Biochemist: The target is molybdopterin synthase subunit MoaD from Methanothrix: MRVVVRSFARFREVVGEEAAFDLPEGSTLADLLEEVASAHPGLERVLSELEGAGGIGVTVLLNRRGADPSDLRRTVLEEGDEVAILPPFSGG

The starting antibody Fv, numbered sequentially along each chain, is: VH: QVQLQQSGPEVVKPGASVKMSCKASGYTFKYQRIHWVRQKPGQGLDWIGYIVIENGGTDYDEKFKGKATLTSDTSTSTAYMELSSLRSEDTAVYYCARGLGEGIFKIGLEYWGQGTLVTVSS VL: DIVMTQSPDSLAVSLGERVTMNCKSSQSLFFSLFNENVLAWYQQKPGQSPKLLIYWASTRASGVPDRFSGSGSGTDFTLTISSVQAEDVAVYYCQQSFNGYTFGGGTKLEIK

Structure prediction before any mutation:
Amino acid sequence: MRVVVRSFARFREVVGEEAAFDLPEGSTLADLLEEVASAHPGLERVLSELEGAGGIGVTVLLNRRGADPSDLRRTVLEEGDEVAILPPFSGG
Amino acid sequence: QVQLQQSGPEVVKPGASVKMSCKASGYTFKYQRIHWVRQKPGQGLDWIGYIVIENGGTDYDEKFKGKATLTSDTSTSTAYMELSSLRSEDTAVYYCARGLGEGIFKIGLEYWGQGTLVTVSS
Amino acid sequence: DIVMTQSPDSLAVSLGERVTMNCKSSQSLFFSLFNENVLAWYQQKPGQSPKLLIYWASTRASGVPDRFSGSGSGTDFTLTISSVQAEDVAVYYCQQSFNGYTFGGGTKLEIK
């Protein structure tokens, strides 16, 4: 199945604004994020830096709806899904 | 089943370089992230860095930058580590290791090679 | 840089005793992307490669006996062995993976 990843801010510089990924049927949101991070090794460093900056953490959207951080490994993806990776809100 | 087979022991003189290998097999993921860890005799574990075999992407612990160089050969699913300008304090076992659910989920290193002993003696 | 501190350096206990050992990080290990504390525990028996016991502070790795449990959050973490067996003689290492992959100095477990 084919899914699209949209990336913003510092993630856009690492992954690109929009990238398509082909995944086996039954793949989860966690499986997608692992593949993105493996295809773009710089992503892990950006995530660690942003998590270390404090405030609200990195956010993932599935079809414009917030994904529960605790459900990433059980959120099954479908053909044509759109996933967005958003940086944390940096309001001091 | 995941296996990591490391190259045999090395005995070298101070100032030399050594290159060791870690052949990966049995993986279920498209990308193979291989970590390297040093253990000096009677001491703990030091993370050196990792490489993604398929694209050559790396990350290093700061203290190993300039000392360790990680490379890969995708066609043989093999990761390599070269250590340069060796000194007696570099005598150690060097492990390669791989995690379950790689990268961003930080699950730790579930699969370990048998280790490569490097002895630096004059 | 995240500093990992383990205590005690070593301990000796009788067979069947409950053992606890501690790991402290210089900063929080809570990773908000997936709501987990990114702290792992490893066992290294004499002459062997390390073996993963616990990840995400408290999740037991496959094939690890139930007597091993991890707890804690933020900066303070504990590995517990509920009833020590002879095969548990090893050095135990914690590892943060929040930023880089730093190991603690280890806790050596011996049987009296």
């Amino acid at each position: 199945m084919r899914v699209v990843v949209r990336s913003f801010a510092r993630f856009r510089e690492v992954v690109g604004e929009e990238a398509a990924f082909d995944l086996p049927e039954g793949s989860t949101l966690a499986d997608l994020l692992e593949e993105v991070a493996s295809a773009h090794p710089g992503l892990e460093r950006v995530l660690s830096e942003l998590e270390g900056a404090g405030g609200i953490g990195v956010t993932v959207l599935l079809n414009r709806r917030g994904a529960d951080p605790s459900d990433l490994r059980r959120t099954v993806l479908e053909e044509g899904d759109e996933v967005a990776i958003l940086p944390p809100f940096s309001g001091g | 089943q995941v296996q990591l087979q490391q190259s045999g022991p090395e005995v070298v003189k101070p100032g030399a370089s050594v290159k060791m290998s870690c052949k990966a097999s049995g993986y279920t993921f498209k990308y193979q992230r291989i970590h390297w860890v040093r253990q000096k005799p009677g001491q703990g574990l030091d993370w050196i860095g990792y490489i993604v075999i398929e694209n050559g992407g790396t990350d290093y612990d700061e203290k190993f930058k300039g000392k360790a160089t990680l490379t890969s050969d995708t066609s043989t699913s093999t990761a390599y580590m070269e250590l340069s300008s060796l000194r007696s304090e570099d005598t150690a076992v060097y492990y390669c290791a791989r995690g379950l659910g790689e990268g961003i989920f930080k699950i730790g290193l579930e699969y370990w090679g048998q280790g490569t002993l490097v002895t630096v003696s004059s | 840089d995240i500093v990992m501190t383990q205590s005690p350096d070593s301990l000796a206990v009788s067979l069947g005793e409950r053992v606890t050992m501690n790991c402290k990080s210089s900063q929080s290990l809570f990773f908000s992307l997936f709501n987990e504390n990114v702290l792992a525990w490893y066992q290294q028996k004499p002459g062997q490669s390390p073996k993963l016991l616990i990840y995400w502070a408290s999740t037991r790795a496959s094939g690890v006996p139930d007597r091993f449990s991890g707890s804690g959050s933020g900066t303070d973490f504990t590995l517990t062995i509920s009833s020590v067996q002879a095969e548990d003689v090893a050095v135990y290492y914690c590892q943060q993976s929040f930023n880089g992959y730093t190991f603690g100095g280890g806790t050596k477990l011996e049987i009296k």

Structural biologist: All structures and binding effects here are a model's plausible predictions, not measurements.

Biochemist: The first trial is heavy-chain p.Gly101Lys + light-chain p.Asn99Ser. What happens?

Structural biologist: Predicted affinity is essentially unchanged, so the starting design remains the incumbent. Lys101 finds no lasting partner, and the shorter Ser99 only grazes target Ser48, where asparagine rested.

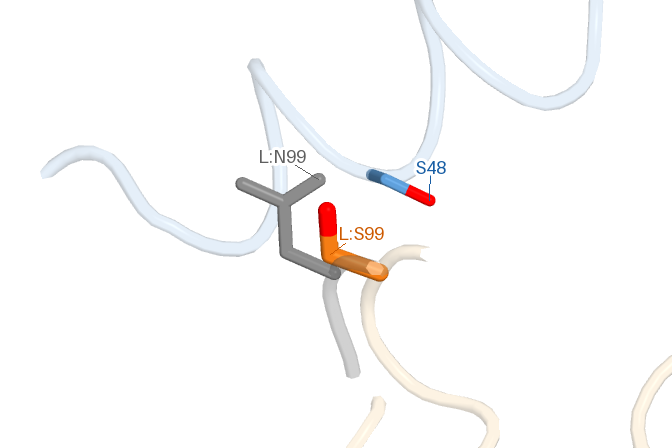
Light-chain p.Asn99Ser beside target Ser48, with the old side chain gray, the new orange and target residues blue. These views use one predicted model apiece and draw its polar contacts as dashes; the text counts only contacts that most of the models share.

Biochemist: What about heavy-chain p.Tyr31Lys + p.Phe105Trp + light-chain p.Leu33His?

Structural biologist: Predicted affinity decreases sharply. The original residues all made close contacts: Tyr31 with target Glu35, Ser38 and Ala39, Phe105 with target Ala30, Leu33, Glu34 and Leu72, and light-chain Leu33 with target Leu47 and Val58. The variant cannot be placed reliably, so the cause is unresolved.

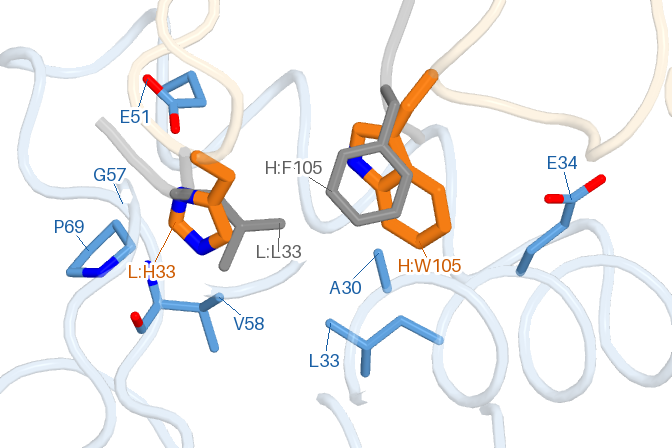
Light-chain p.Leu33His and heavy-chain p.Phe105Trp near target Leu33, Glu34 and Val58.

Biochemist: And heavy-chain p.Ile107Asn + light-chain p.Phe31Glu?

Structural biologist: It comes out far behind in the prediction, with no dependable placement. Ile107 had no regular target contact, but Phe31 lay against target Leu47, Ser48 and Glu51. A carboxylate plausibly suits neither that leucine nor that glutamate.

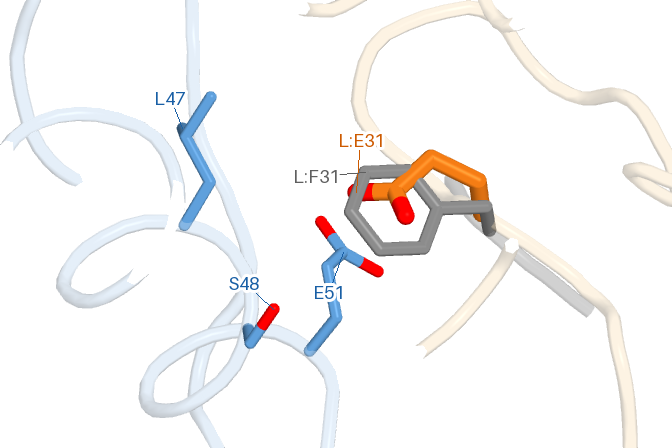
Light-chain p.Phe31Glu with target Leu47, Ser48 and Glu51.

Biochemist: How does heavy-chain p.Tyr50Asn + p.Asn55Trp + p.Phe105Val fare?

Structural biologist: The calculation disfavors it. Asn50 loses tyrosine's hydrogen bond to target Glu44, and Trp55 trades hydrogen bonds to the target backbone for contact with Pro41. Val105 gives up target Leu33 and Leu72, though it gains a backbone hydrogen bond to Glu34.

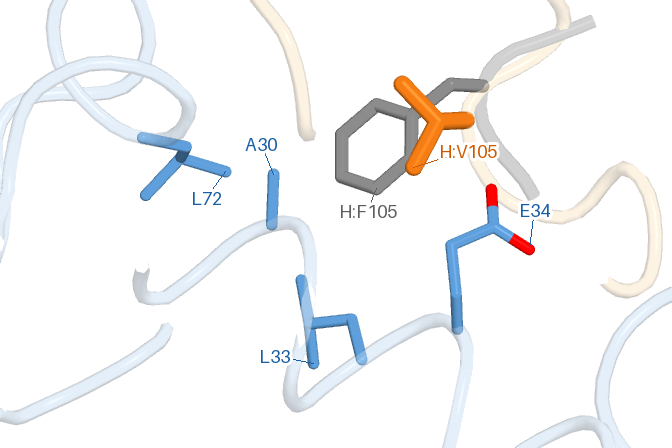
Heavy-chain p.Phe105Val with target Ala30, Leu33, Glu34 and Leu72.

Biochemist: Next is heavy-chain p.Phe105Lys + light-chain p.Phe34Tyr.

Structural biologist: Predicted affinity increases, making this the incumbent. Lys105 leaves the phenylalanine's hydrophobic partners and lies against target Glu34, with a backbone hydrogen bond; a positive charge should suit that acidic spot. Tyr34 meets target Ala30 and Arg73, also forming a backbone hydrogen bond with the latter, whereas Phe34 only skimmed the surface. Either mutation could be responsible.

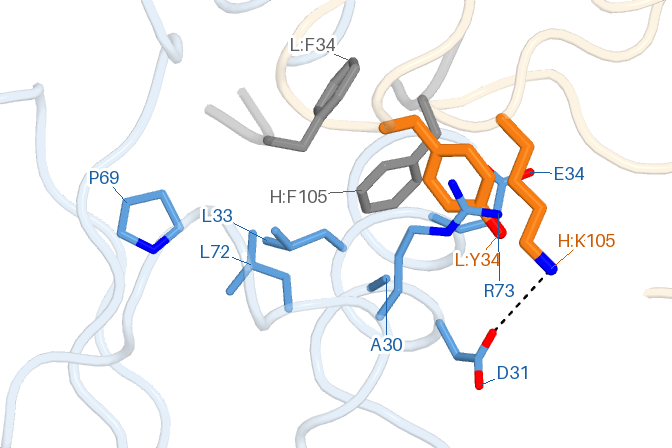
Heavy-chain p.Phe105Lys and light-chain p.Phe34Tyr near target Ala30, Glu34 and Arg73.

Biochemist: What does light-chain p.Phe98Tyr + p.Asn99Arg do?

Structural biologist: The prediction puts it level with the incumbent, which stays. Tyr98 adds a hydrogen bond to target Glu51, and Arg99 exchanges target Arg45 and Ser48 for Glu49. However, heavy-chain Lys106 loses its salt bridge to target Glu44, perhaps offsetting any gain.

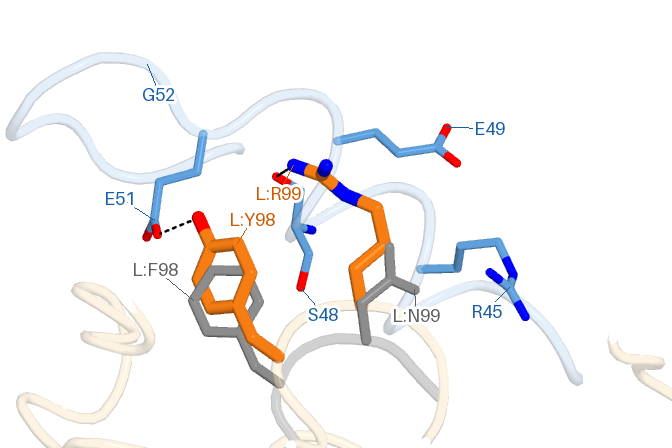
Light-chain p.Phe98Tyr + p.Asn99Arg near target Ser48, Glu49 and Glu51.

Biochemist: And heavy-chain p.Arg33Leu + p.Gly57Phe + p.Asp59Gln?

Structural biologist: It is strongly disfavored by the calculation, and its position on the target is uncertain. Two salt bridges become impossible, Arg33 to target Glu44 and Asp59 to target Arg45, which probably matters. Phe57 also adds bulk where glycine just brushed target Pro41.

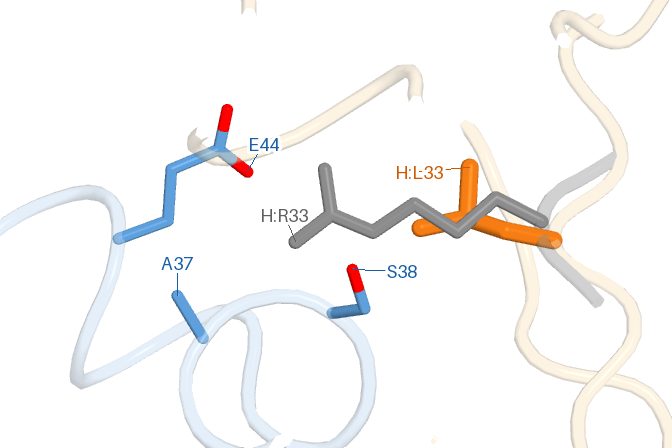
Heavy-chain p.Arg33Leu, overlaid on the earlier pose, with target Ala37, Ser38 and Glu44.

Biochemist: What comes of heavy-chain p.Tyr50Asp + p.Asn55Asp?

Structural biologist: A large decrease in predicted affinity. Asp50 keeps neither tyrosine's contact with target Pro41 nor its hydrogen bond to Glu44, and Asp55 loses the hydrogen bond to target Ala39's backbone. Extra negative charge near Glu44 may compound those losses.

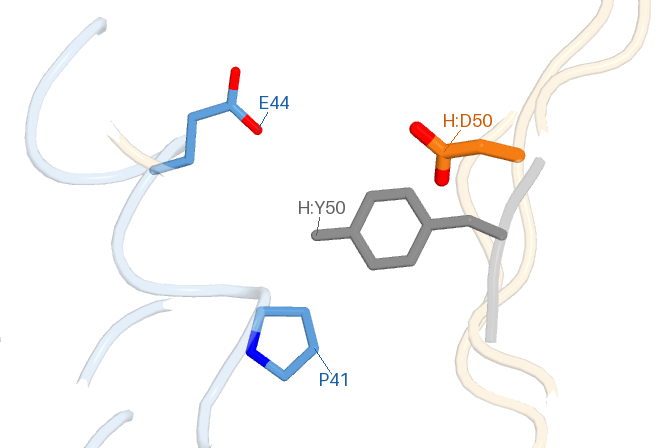
Heavy-chain p.Tyr50Asp with target Pro41 and Glu44.

Biochemist: How about heavy-chain p.Gly57Pro + p.Gly103Tyr?

Structural biologist: This comes out ahead in the prediction and becomes the incumbent. Pro57 settles against target Pro41, while Tyr103 keeps glycine's backbone hydrogen bond to target Glu34 and covers Ala37 and Ser38. Neighboring heavy-chain Ile104 gains target Ala37, Leu43 and Leu47. Replacing flexible glycines with rings may both fill gaps and steady the loops.

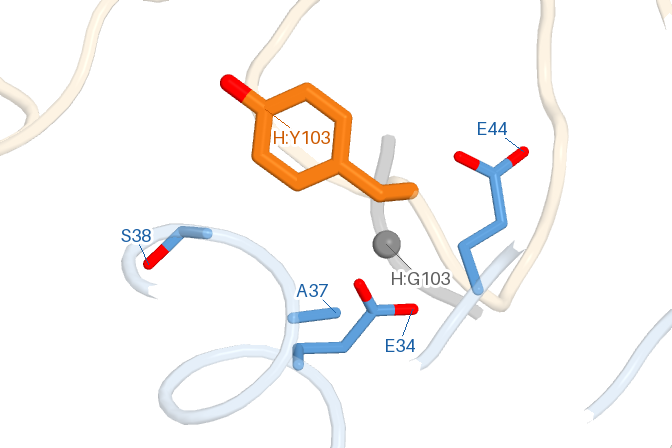
Heavy-chain p.Gly103Tyr with target Glu34, Ala37, Ser38 and Glu44.

Biochemist: Then heavy-chain p.Lys30Arg + light-chain p.Phe98Ser?

Structural biologist: Predicted affinity decreases steeply. Arg30 forms a salt bridge with target Glu35, which lysine was hardly reaching. But Ser98 loses the ring's contacts with target Glu51 and Gly52 and the backbone hydrogen bond to Ser48. Since tyrosine was tolerated there, losing the ring is the likelier cause.

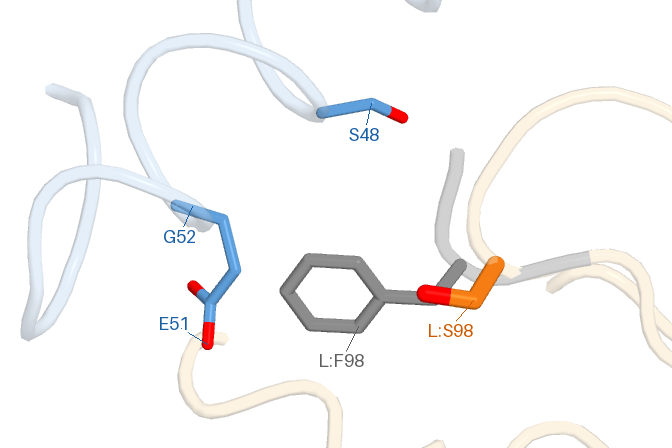
Light-chain p.Phe98Ser with target Ser48, Glu51 and Gly52.

Biochemist: What of light-chain p.Ser32Asp + p.Leu33Phe?

Structural biologist: It falls far behind in the prediction. Both positions keep their backbone hydrogen bonds to target Glu51, but Asp32 puts a negative charge beside that glutamate. Repulsion may outweigh its new hydrogen bond to target Gly55's backbone. The bulkier Phe33 swaps target Ile56 for target Leu33.

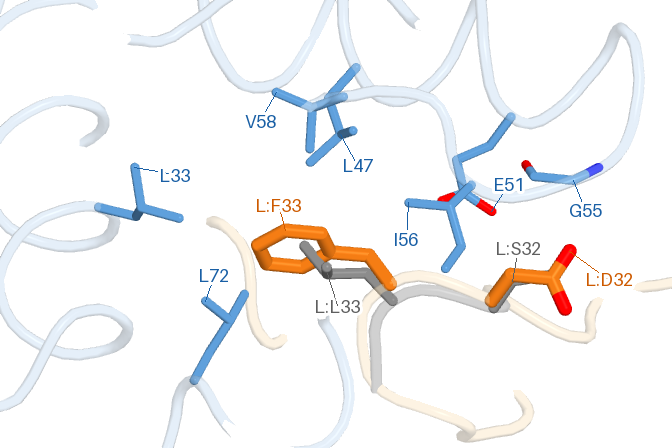
Light-chain p.Ser32Asp + p.Leu33Phe near target Glu51, Gly55, Ile56 and Val58.

Biochemist: And heavy-chain p.Tyr103Arg + light-chain p.Tyr34Trp?

Structural biologist: The calculation favors the incumbent. Arg103 gains a salt bridge to target Glu35 but abandons Ala37, Ser38 and the backbone hydrogen bond to Glu34. Trp34 moves from target Ala30 and Arg73 to Glu34. The new charge pair apparently cannot repay these shifts.

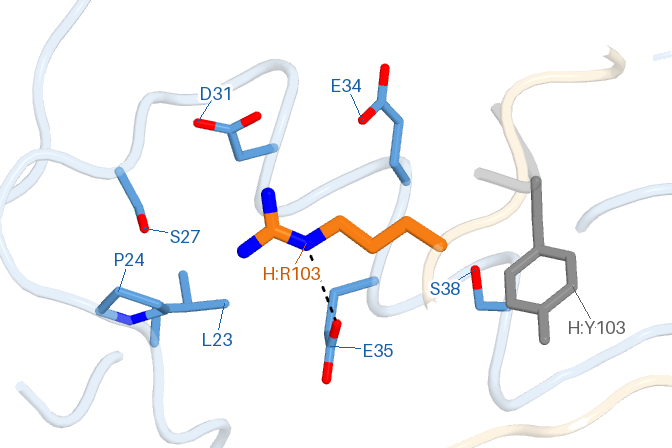
Heavy-chain p.Tyr103Arg near target Asp31, Glu34 and Glu35, with the old binder overlaid on the new pose.

Biochemist: Where does heavy-chain p.Tyr31Asn + p.Ile104Glu land?

Structural biologist: Far behind in the prediction. Asn31 retains target Ser38 and Ala39 and adds a hydrogen bond to Glu35. Glu104, however, loses isoleucine's contacts with target Leu33, Glu34, Ala37, Leu43 and Leu47. An acid probably fits poorly in a hydrophobic patch bordered by glutamates.

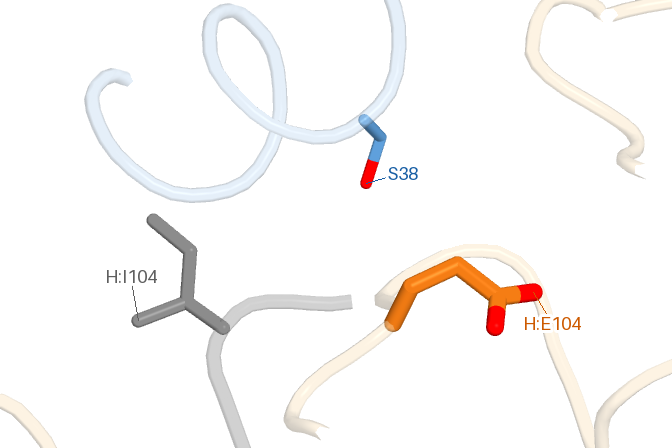
Heavy-chain p.Ile104Glu near target Ser38, with the old binder overlaid on the new pose.

Biochemist: What about heavy-chain p.Lys30Tyr + light-chain p.Asn99His?

Structural biologist: The calculation disfavors it heavily. Tyr30, like lysine, only brushes target Glu35, His99 loosens the contact with target Ser48, and heavy-chain Ile104 loses target Leu43. These small changes do not explain so large a drop.

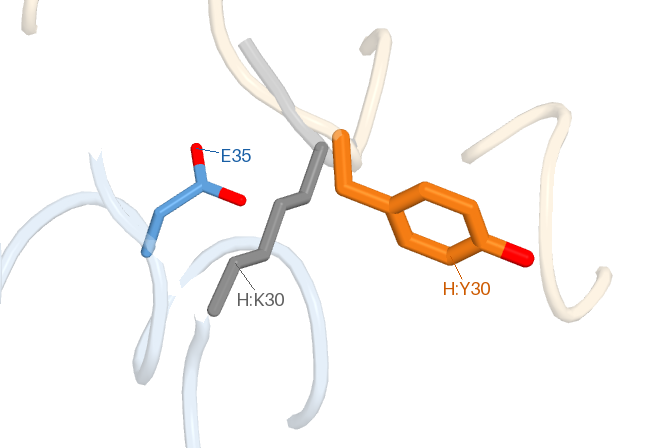
Heavy-chain p.Lys30Tyr near target Glu35, with the old binder overlaid on the new pose.

Biochemist: And heavy-chain p.Ile104Ser + light-chain p.Phe98Tyr + p.Asn99Arg?

Structural biologist: Predicted affinity increases, giving a new incumbent. Ser104 trades isoleucine's hydrophobic contacts for a hydrogen bond to target Glu44, and heavy-chain Lys105 gains a salt bridge to target Glu34. Tyr98 hydrogen-bonds to target Glu51, and Arg99 to target Ser48's backbone, despite the like charge of target Arg45 nearby. The light-chain pair made little difference earlier, which points toward Ser104, but that was on another background, so the credit is uncertain.

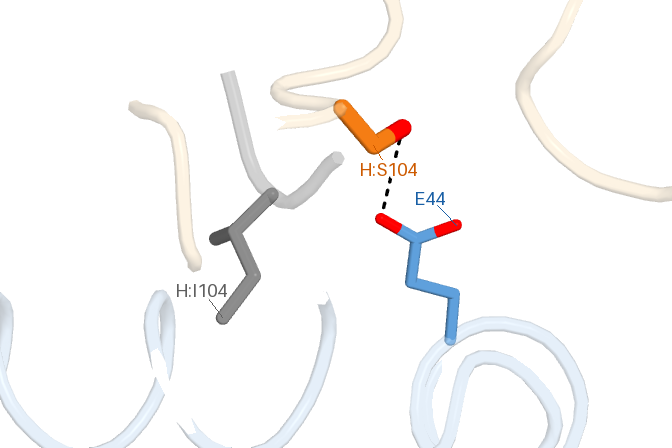
Heavy-chain p.Ile104Ser with target Glu44, with the old binder overlaid on the new pose.

Biochemist: Which design is best overall?

Structural biologist: That one, far ahead of the start in the prediction, with a confidently modelled interface. It carries heavy-chain p.Gly57Pro + p.Gly103Tyr + p.Ile104Ser + p.Phe105Lys and light-chain p.Phe34Tyr + p.Phe98Tyr + p.Asn99Arg.

Its sequence is: VH: QVQLQQSGPEVVKPGASVKMSCKASGYTFKYQRIHWVRQKPGQGLDWIGYIVIENGPTDYDEKFKGKATLTSDTSTSTAYMELSSLRSEDTAVYYCARGLGEYSKKIGLEYWGQGTLVTVSS VL: DIVMTQSPDSLAVSLGERVTMNCKSSQSLFFSLYNENVLAWYQQKPGQSPKLLIYWASTRASGVPDRFSGSGSGTDFTLTISSVQAEDVAVYYCQQSYRGYTFGGGTKLEIK

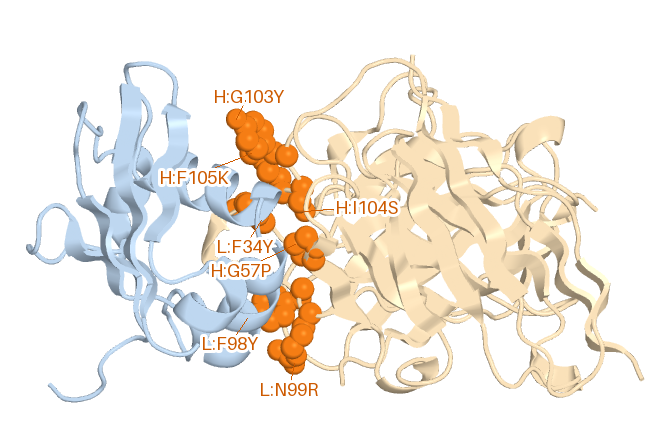
The final complex, target pale blue and binder pale orange, with side chains that differ from the start as orange spheres.

Biochemist: So what does this target want from a binder?

Structural biologist: The predictions favor positive charges and hydrogen-bond donors facing its acidic helices. Heavy-chain Lys30 pairs with target Glu35, Lys105 with Glu34, and Arg33 and Lys106 with Glu44. Hydroxyls on heavy-chain Ser104 and light-chain Tyr34 also reach target Glu44, while light-chain Ser32 and Tyr98 engage Glu51. Heavy-chain Asp59 is an acid with a natural partner, target Arg45.

They also favor snug nonpolar contacts: heavy-chain Tyr50 and Pro57 against target Pro41, and light-chain Phe31 and Leu33 against target Leu47. They disfavor designs that put acids near the target's glutamates, remove the rings at heavy-chain 50 or light-chain 31 and 98, or enlarge light-chain Leu33. Because mutations came in groups, these single-position preferences remain inferences.